Designing an antibody Fv against a Paenibacillaceae helix-turn-helix transcriptional regulator

Target sequence: MNGTLYKLQYLRKKTGLSQEAMAKQLNLTVHGYRKLEQGSRRITLEMAIKIKVIVGVDHVEDLLDAV

Starting heavy and light chains, each numbered sequentially: VH: QVQLVQSGAEVKKPGSSVKVSCKASGGSISNGEFSWVRQAPGQGLEWMGWIDVLLGKTNYAQKFQGRVIITADESSNTAYMELNSLKSEDTAVYYCAKTLFQVVDEDGYELVAWRVIWGQGTMVTVSS VL: DIVLTQTPLSLPVSLGDQASISCRSSQSLDTGFGNILLHWYLQKPGQSPKLLIYKTSNRESGVPDRFSGSGSGTDFTLKISRVEAEDLGVYFCSQYSANGPTTFGAGTKLELK

A model of the two together, with the target as the first chain:
């Protein structure tokens, strides 16, 4: 398995945002953001809170893959 | 190719309920957003709600809150819309639609393309 | 809910004409994140709607380049540079919100004079 955070990637696509747009909002490079989606870079609580607002979910745990 | 096939036309009495099915083939109902939209004769499109199986969430238009139930059965790859307490103004063609979010480019500057696949529609007639 | 107002409701044309359809929203569709989820559909008689333009200006696969979408804020436009017979039908604008209801304009019927 590639470790991809499928739910985060899906939520980004559903809101119509590119990885570039997400990176800008999080003050990351595109490469740095891609690592978050790939699961090779840890999402901090601060990042998770920002991502929650950007993609419009109620809780940070909504960003996590179920299993 | 994703295809959506809906159940057949129904004639209902006021006060009853209808449950319309929408079976997907060529793709899972857990990929993308699955919406119900209706169209009264000679009228425009009216969104009723959606279900998102991956997110485990539903969202209903306020007009239908309390009367509509949208569900999905992953084992049969079928979504359902049930509308209760039917009135004559509920006479319409009911469409299911699946919205897919597709990446066109993998370099992080990707365009997230939208695709919307529609079912053929189900005529529901409510008359006494 | 966001109200979308389309003008005109009926647009008589001759084949080869340019056509222009307006969609105005009751509030700005700019999200602050650089995405605007305003879409255009065509519904031909007896058929399900078909997506033409997504995210204001992007043509869906297989949609001819004579269709173009533009706009921002509250004002959006669909243009057809040279109307063909296959373009006749009812055009709907739609807005998508991840947390709110999807809404549609009332439709614009593109028909022959």
């Amino acid at each position: 398995m590639n470790g991809t955070l499928y739910k985060l990637q899906y939520l980004r696509k559903k809101t119509g945002l590119s990885q570039e747009a997400m990176a800008k909002q999080l003050n990351l490079t595109v490469h740095g953001y891609r690592k978050l989606e790939q699961g090779s870079r840890r999402i901090t609580l601060e990042m998770a809170i920002k991502i929650k607002v950007i993609v419009g979910v109620d809780h940070v745990e909504d960003l996590l893959d179920a299993v | 190719q994703v295809q959506l096939v809906q159940s057949g036309a129904e004639v209902k009495k006021p006060g009853s309920s209808v449950k319309v099915s929408c079976k997907a083939s060529g793709g899972s109902i857990s990929n993308g957003e699955f919406s119900w939209v209706r169209q009264a004769p000679g009228q425009g499109l009216e969104w009723m709600g959606w279900i998102d199986v991956l997110l485990g969430k539903t969202n209903y238009a306020q007009k239908f809150q309390g009367r509509v139930i949208i569900t999905a059965d992953e084992s049969s790859n079928t979504a359902y819309m049930e509308l209760n307490s039917l009135k004559s103004e509920d006479t319409a063609v009911y469409y299911c639609a699946k919205t897919l979010f597709q990446v066109v480019d993998e370099d992080g500057y990707e365009l997230v393309a939208w695709r919307v696949i529609w079912g053929q529609g189900t005529m529901v007639t409510v008359s006494s | 809910d966001i109200v979308l107002t389309q003008t005109p409701l009926s647009l008589p044309v001759s084949l080869g004409d340019q056509a222009s359809i307006s969609c105005r929203s009751s509030q700005s569709l700019d999200t602050g994140f650089g995405n605007i989820l305003l879409h255009w559909y065509l519904q031909k008689p007896g058929q399900s709607p078909k997506l033409l333009i997504y995210k204001t200006s992007n043509r869906e696969s297989g949609v001819p380049d004579r269709f173009s979408g533009s706009g921002s804020g509250t004002d959006f436009t669909l243009k057809i540079s040279r109307v063909e017979a296959e373009d006749l039908g009812v055009y709907f604008c739609s807005q998508y919100s991840a947390n709110g209801p999807t809404t549609f304009g009332a439709g614009t019927k593109l028909e022959l004079k």

All structures and binding outcomes here come from computer prediction, not from measurement.

1. Does binding get better or worse with the heavy D107R swap? Prediction: most likely neither. Heavy Asp107, in CDR-H3, hydrogen-bonds through its backbone to target Arg34. The arginine finds no lasting partner, and heavy Tyr109 slips off target Glu20, which suggests that both contacts are dispensable. The starting design remains the running best.

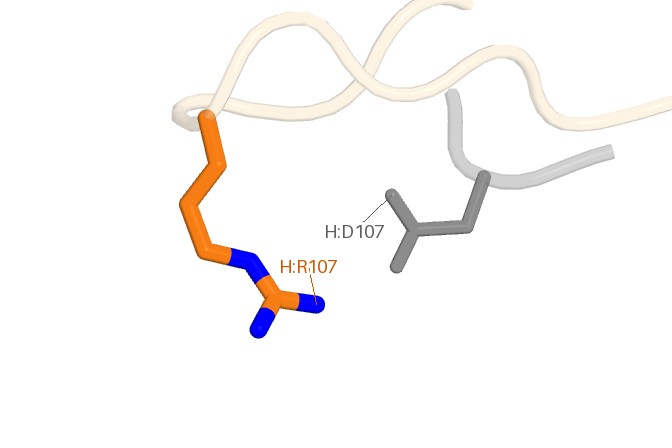
Heavy D107R, with the old binder laid onto the new pose, the old side chain gray and the new one orange; target residues, blue in the close-ups, are too distant to be drawn here. Only one of the repeated predictions is pictured each time, with dashes for its possible hydrogen bonds; only those that persist from model to model count as bonds in the text.

2. Does heavy Y109S favour or disfavour binding? Prediction: it does neither. The ring of heavy Tyr109 in CDR-H3 rests against target Glu20 and Val30, whereas the small serine only grazes Glu20. The ring therefore seems to contribute little. The swap is not kept.

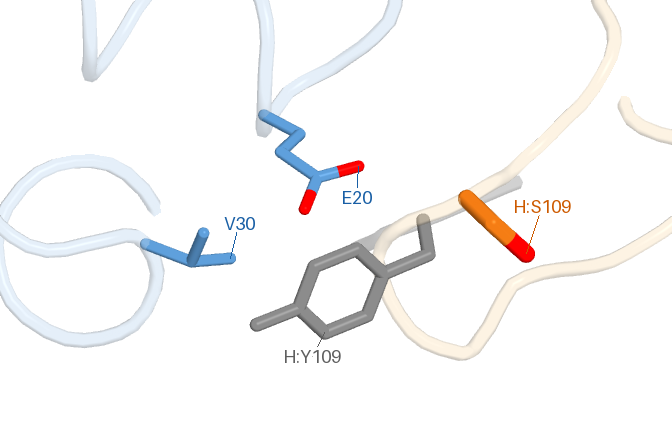
Heavy Y109S with target Glu20 and Val30.

3. What is the binding consequence of heavy V103D? Prediction: improvement. Heavy Val103 in CDR-H3 simply leans on target Lys13, but aspartate forms salt bridges with both Arg12 and Lys13. Heavy Glu110 gives up its own bridge to Arg12, and light Phe33 gains contact with target Leu17. An acid probably suits this positively charged stretch of helix better than a hydrocarbon does. This variant becomes the running best.

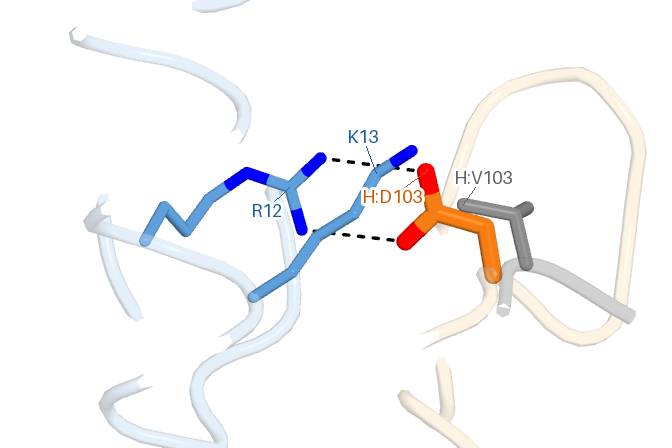
Heavy V103D with target Arg12 and Lys13.

4. Is binding preserved, improved or reduced following heavy F101Y? Prediction: reduced. Heavy Phe101 in CDR-H3 nestles against target Tyr10, Lys13 and Lys14, and tyrosine touches the same residues, so the contacts do not explain the loss. Possibly the added hydroxyl is awkward to accommodate among the target's ring and lysine stems. Phenylalanine stays.

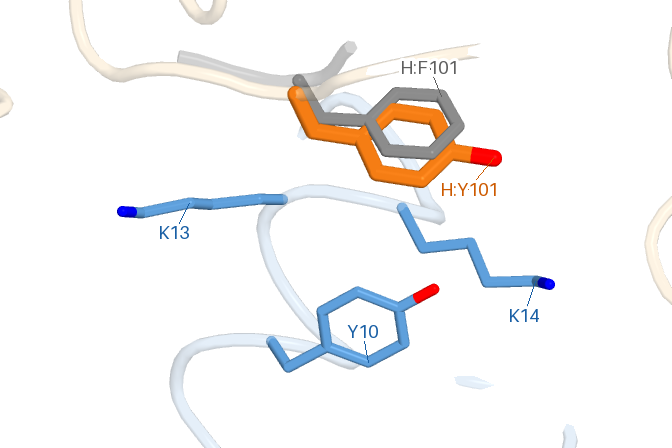
Heavy F101Y with target Tyr10, Lys13 and Lys14.

5. Does the variant with heavy L55N and heavy Y109I outperform the running best at binding? Prediction: no, it underperforms badly. Heavy Leu55 in CDR-H2 covers target Tyr10 and Leu11, while heavy Tyr109 lies against target Glu20 and Val30. The variant cannot be placed reliably on the target, so its contacts are unknown. Since position 109 tolerates serine, a polar asparagine on the hydrophobic patch is the likelier cause, though neither swap is tested alone. Both are dropped.

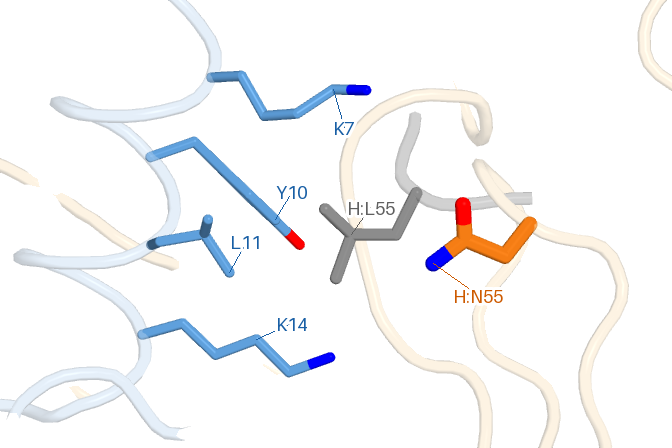
Heavy L55N, with the variant laid onto the earlier design's pose, beside target Lys7, Tyr10, Leu11 and Lys14.

6. What do heavy S30R and heavy W114F do to affinity for the target? Prediction: they raise it. Heavy position 30 in CDR-H1 has no stable target contact as either serine or arginine. In CDR-H3, heavy Trp114 only brushes target Lys13, Lys14 and Gly16, whereas phenylalanine settles against Gly16. The smaller ring may fit better against the backbone that glycine leaves exposed, but the credit belongs to the pair. Both swaps join the running best.

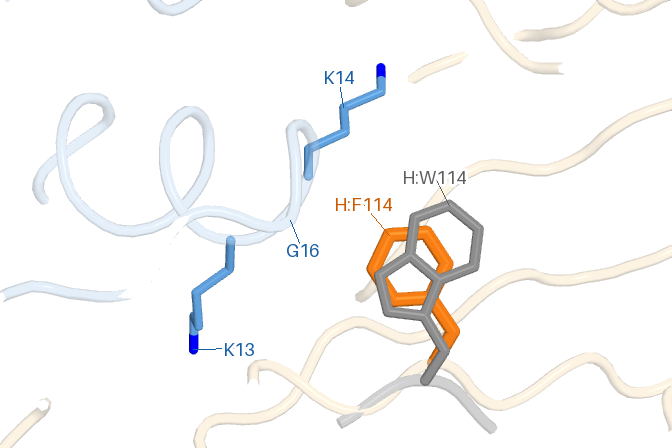
Heavy W114F with target Lys13, Lys14 and Gly16.

7. Is binding better or worse with heavy G108Y? Prediction: most likely neither. Heavy Gly108 in CDR-H3 makes backbone-to-backbone hydrogen bonds with target Gln19 and Glu20. Tyrosine loses them and forms nothing lasting in return. As at heavy positions 107 and 109, this part of the loop seems to matter little. The running best is unchanged.

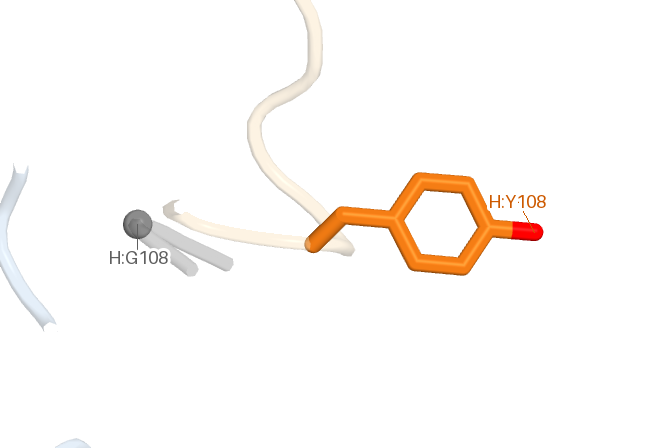
Heavy G108Y, with the old binder laid onto the new pose and no target residue near enough to be drawn.

8. Do heavy K57H and light L37H together favour or disfavour binding? Prediction: they strongly disfavour it. In CDR-H2, heavy Lys57 trades its salt bridge with target Asp62 for a histidine that touches and hydrogen-bonds to the same residue. In CDR-L1, light Leu37 trades packing against target Thr15 for a hydrogen bond to its backbone. CDR-H3 contacts shift too, with heavy Asp103 bridging to target Lys13 instead of Arg12. The new hydrogen bonds may be poor substitutes for a charge pair and a hydrophobic contact, but the two effects cannot be separated. Neither swap is kept.

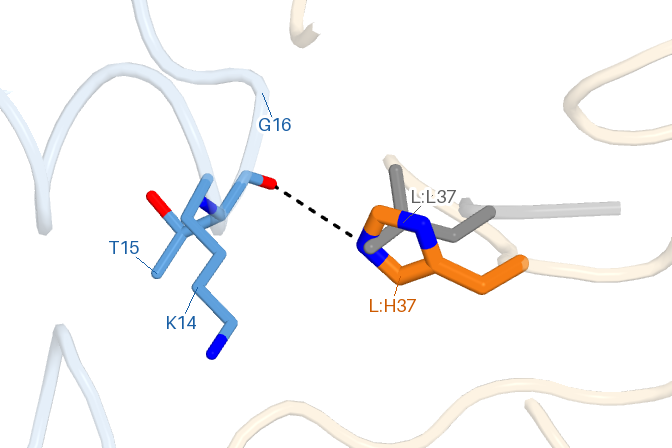
Light L37H with target Lys14, Thr15 and Gly16.

9. What effect do heavy G56R and light N35P have on binding? Prediction: none. Heavy position 56 in CDR-H2 has no persistent target contact before or after. Light Asn35 in CDR-L1 hydrogen-bonds to the backbone of target Thr15 and touches Leu17; proline cannot donate that bond, but sits against Gly16 and Leu17. Light Phe33 leaves target Leu17 and Gln25 and picks up Val53, and light Leu37 loses Thr15. The gains and losses may roughly cancel. The running best stands.

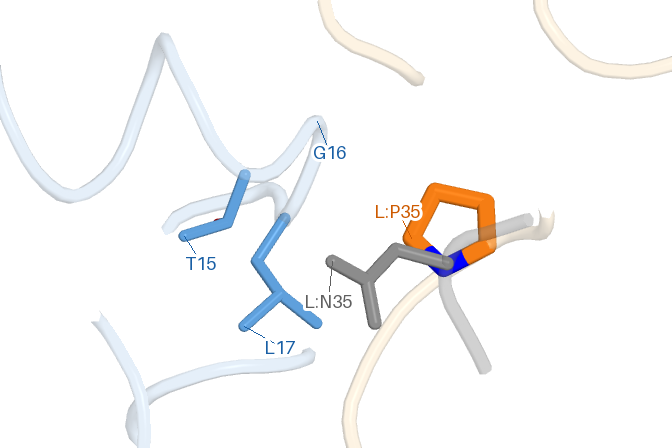
Light N35P with target Thr15, Gly16 and Leu17.

10. Is binding preserved, improved or reduced following heavy L55V and heavy Y109N? Prediction: greatly reduced. Heavy Leu55 here reaches target Lys7, Tyr10 and Leu11, but the shorter valine misses Lys7. Heavy Asn109 lets go of target Glu20 and Val30. Elsewhere, heavy Asp103 loses target Arg12 and heavy Val112 loses Lys13, despite new salt bridges to Lys13 and Arg34. Taken with step 5, this suggests that leucine's length and shape matter as well as its hydrophobicity, although position 109 changes both times. The pair is discarded.

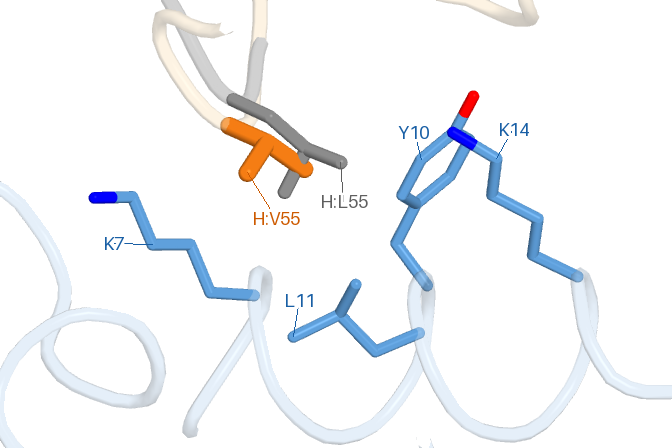
Heavy L55V with target Lys7, Tyr10, Leu11 and Lys14.

11. Does heavy W50Y outperform the running best at binding? Prediction: no, they perform alike. Either aromatic side chain at this CDR-H2 position only skims target Lys14. The salt bridge from heavy Lys57 to target Asp62 disappears without evident cost, hinting that its loss alone does not account for step 8. Tryptophan is retained.

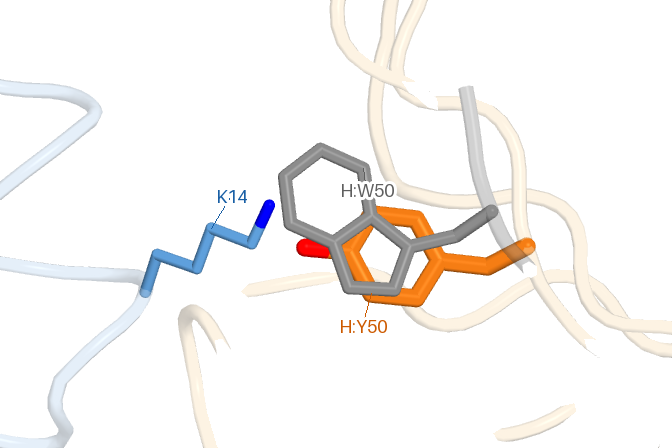
Heavy W50Y with target Lys14.

12. What does heavy F101L do to affinity for the target? Prediction: it lowers it. Leucine keeps phenylalanine's contacts with target Lys13 and Lys14 but no longer reaches Tyr10. Heavy Asp103 stops packing against Lys13 and light Phe33 loses target Leu17, while heavy Leu54 gains target Lys7. With tyrosine also predicted to be worse, the site appears to prefer a side chain that is both aromatic and wholly nonpolar. Heavy Phe101 stays.

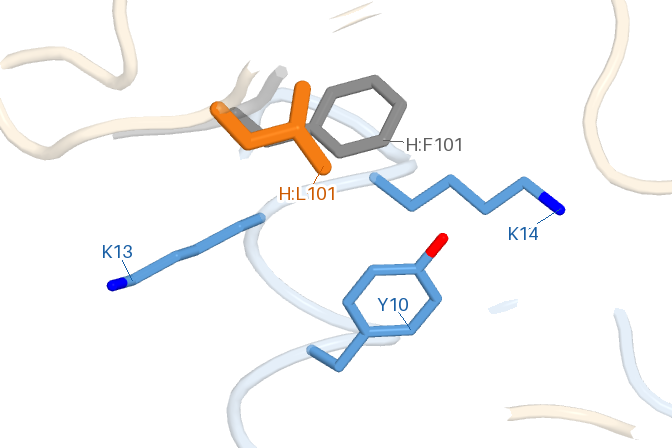
Heavy F101L with target Tyr10, Lys13 and Lys14.

13. Does binding get better or worse with light L37Y and light P101T? Prediction: much worse, most likely. Light Leu37 lies against target Thr15, while light Pro101 in CDR-L3 has no regular target contact. The variant yields no trustworthy binding arrangement. As in step 8, a bulkier, more polar ring at light position 37 may fit poorly, but removing the proline could also unsettle CDR-L3. Neither swap is carried forward.

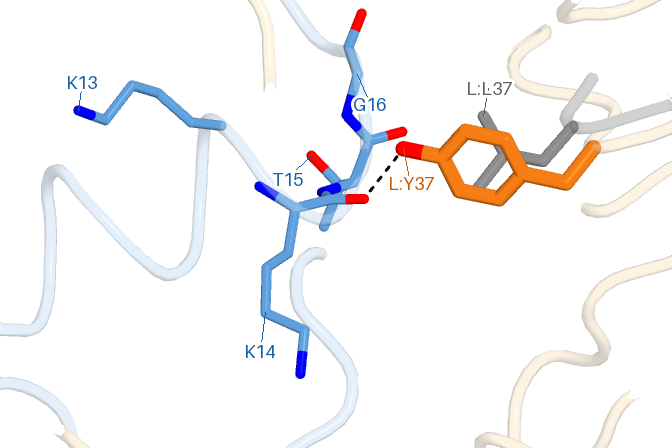
Light L37Y with target Lys13, Lys14, Thr15 and Gly16.

14. Do heavy F34N and heavy L54Y favour or disfavour binding? Prediction: they favour it. Heavy position 34 in CDR-H1 makes no sustained target contact with either side chain. In CDR-H2, heavy Leu54 touches only target Tyr10, whereas tyrosine lies against both Lys7 and Tyr10 and hydrogen-bonds to Asp65. A ring tipped with a hydroxyl plausibly suits this spot, where a nonpolar surface adjoins an acid, though an indirect contribution from F34N remains possible. Both swaps enter the running best.

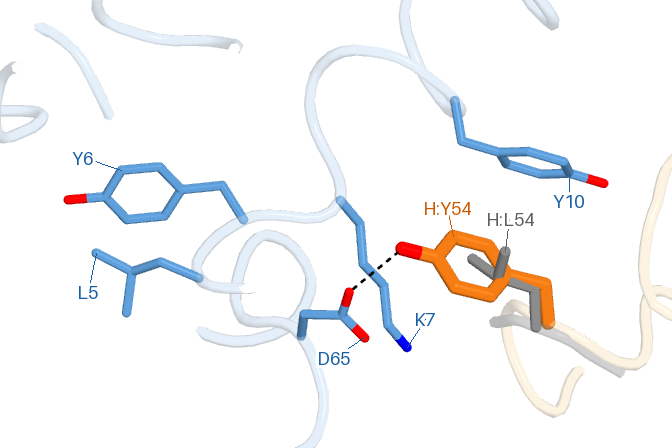
Heavy L54Y with target Leu5, Tyr6, Lys7, Tyr10 and Asp65.

15. What verdict describes the effect of heavy L111D on binding? Prediction: none. Heavy Leu111 in CDR-H3 hardly meets target Ser18, and aspartate makes only glancing contact with Gly16, Leu17 and Ser18. Nearby CDR-H3 residues pick up target Glu20 and Arg34, while heavy Glu33 stops packing against target Lys14. The position seems too peripheral for its chemistry to matter much. The swap is not kept.

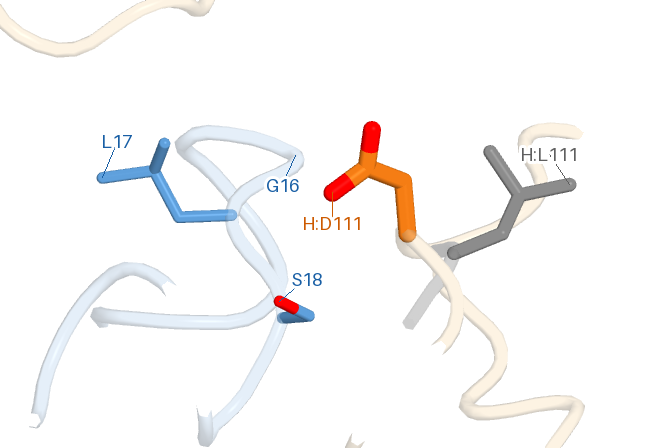
Heavy L111D with target Gly16, Leu17 and Ser18.

The overall best is the design from step 14, carrying heavy S30R, F34N, L54Y, V103D and W114F with an unchanged light chain. It is predicted to bind far better than the start, and its modelled interface is moderately confident.

Final sequences: VH: QVQLVQSGAEVKKPGSSVKVSCKASGGSIRNGENSWVRQAPGQGLEWMGWIDVYLGKTNYAQKFQGRVIITADESSNTAYMELNSLKSEDTAVYYCAKTLFQDVDEDGYELVAFRVIWGQGTMVTVSS VL: DIVLTQTPLSLPVSLGDQASISCRSSQSLDTGFGNILLHWYLQKPGQSPKLLIYKTSNRESGVPDRFSGSGSGTDFTLKISRVEAEDLGVYFCSQYSANGPTTFGAGTKLELK

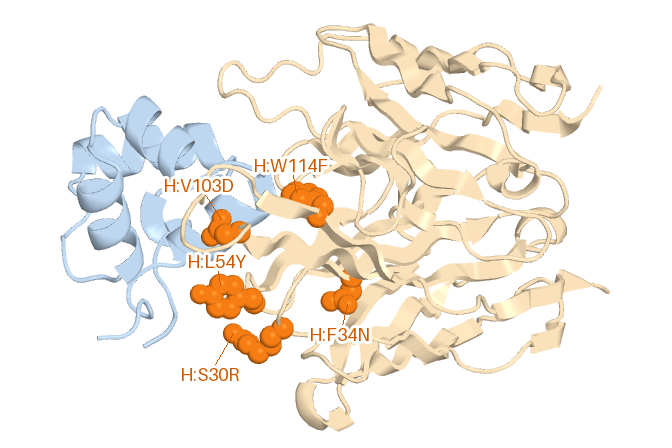
The whole final complex, with the target pale blue, the binder pale orange and the side chains that differ from the start as orange spheres.

What does this target want from a binder? The predictions favour an interface centred on its helix from Lys7 to Thr15. Heavy Phe101 supplies a nonpolar ring against target Tyr10, Lys13 and Lys14, and an acid at heavy position 103 pairs with Arg12. Heavy Glu33 and Asp52 form salt bridges with Lys14, although no step tests them. On the evidence of paired swaps, the predictions also favour tyrosine at heavy 54 reaching target Asp65, leucine at heavy 55 over Tyr10 and Leu11, phenylalanine at heavy 114 against Gly16, and leucine at light 37 against Thr15.

They argue against tyrosine or leucine at heavy 101 and, less certainly, against shorter or polar side chains at heavy 55 and polar rings at light 37. The single swaps at heavy 50, 107, 108, 109 and 111 leave predicted binding about the same, so those positions look less rewarding than the ones that fit the helix's nonpolar surfaces and complement its positive charges.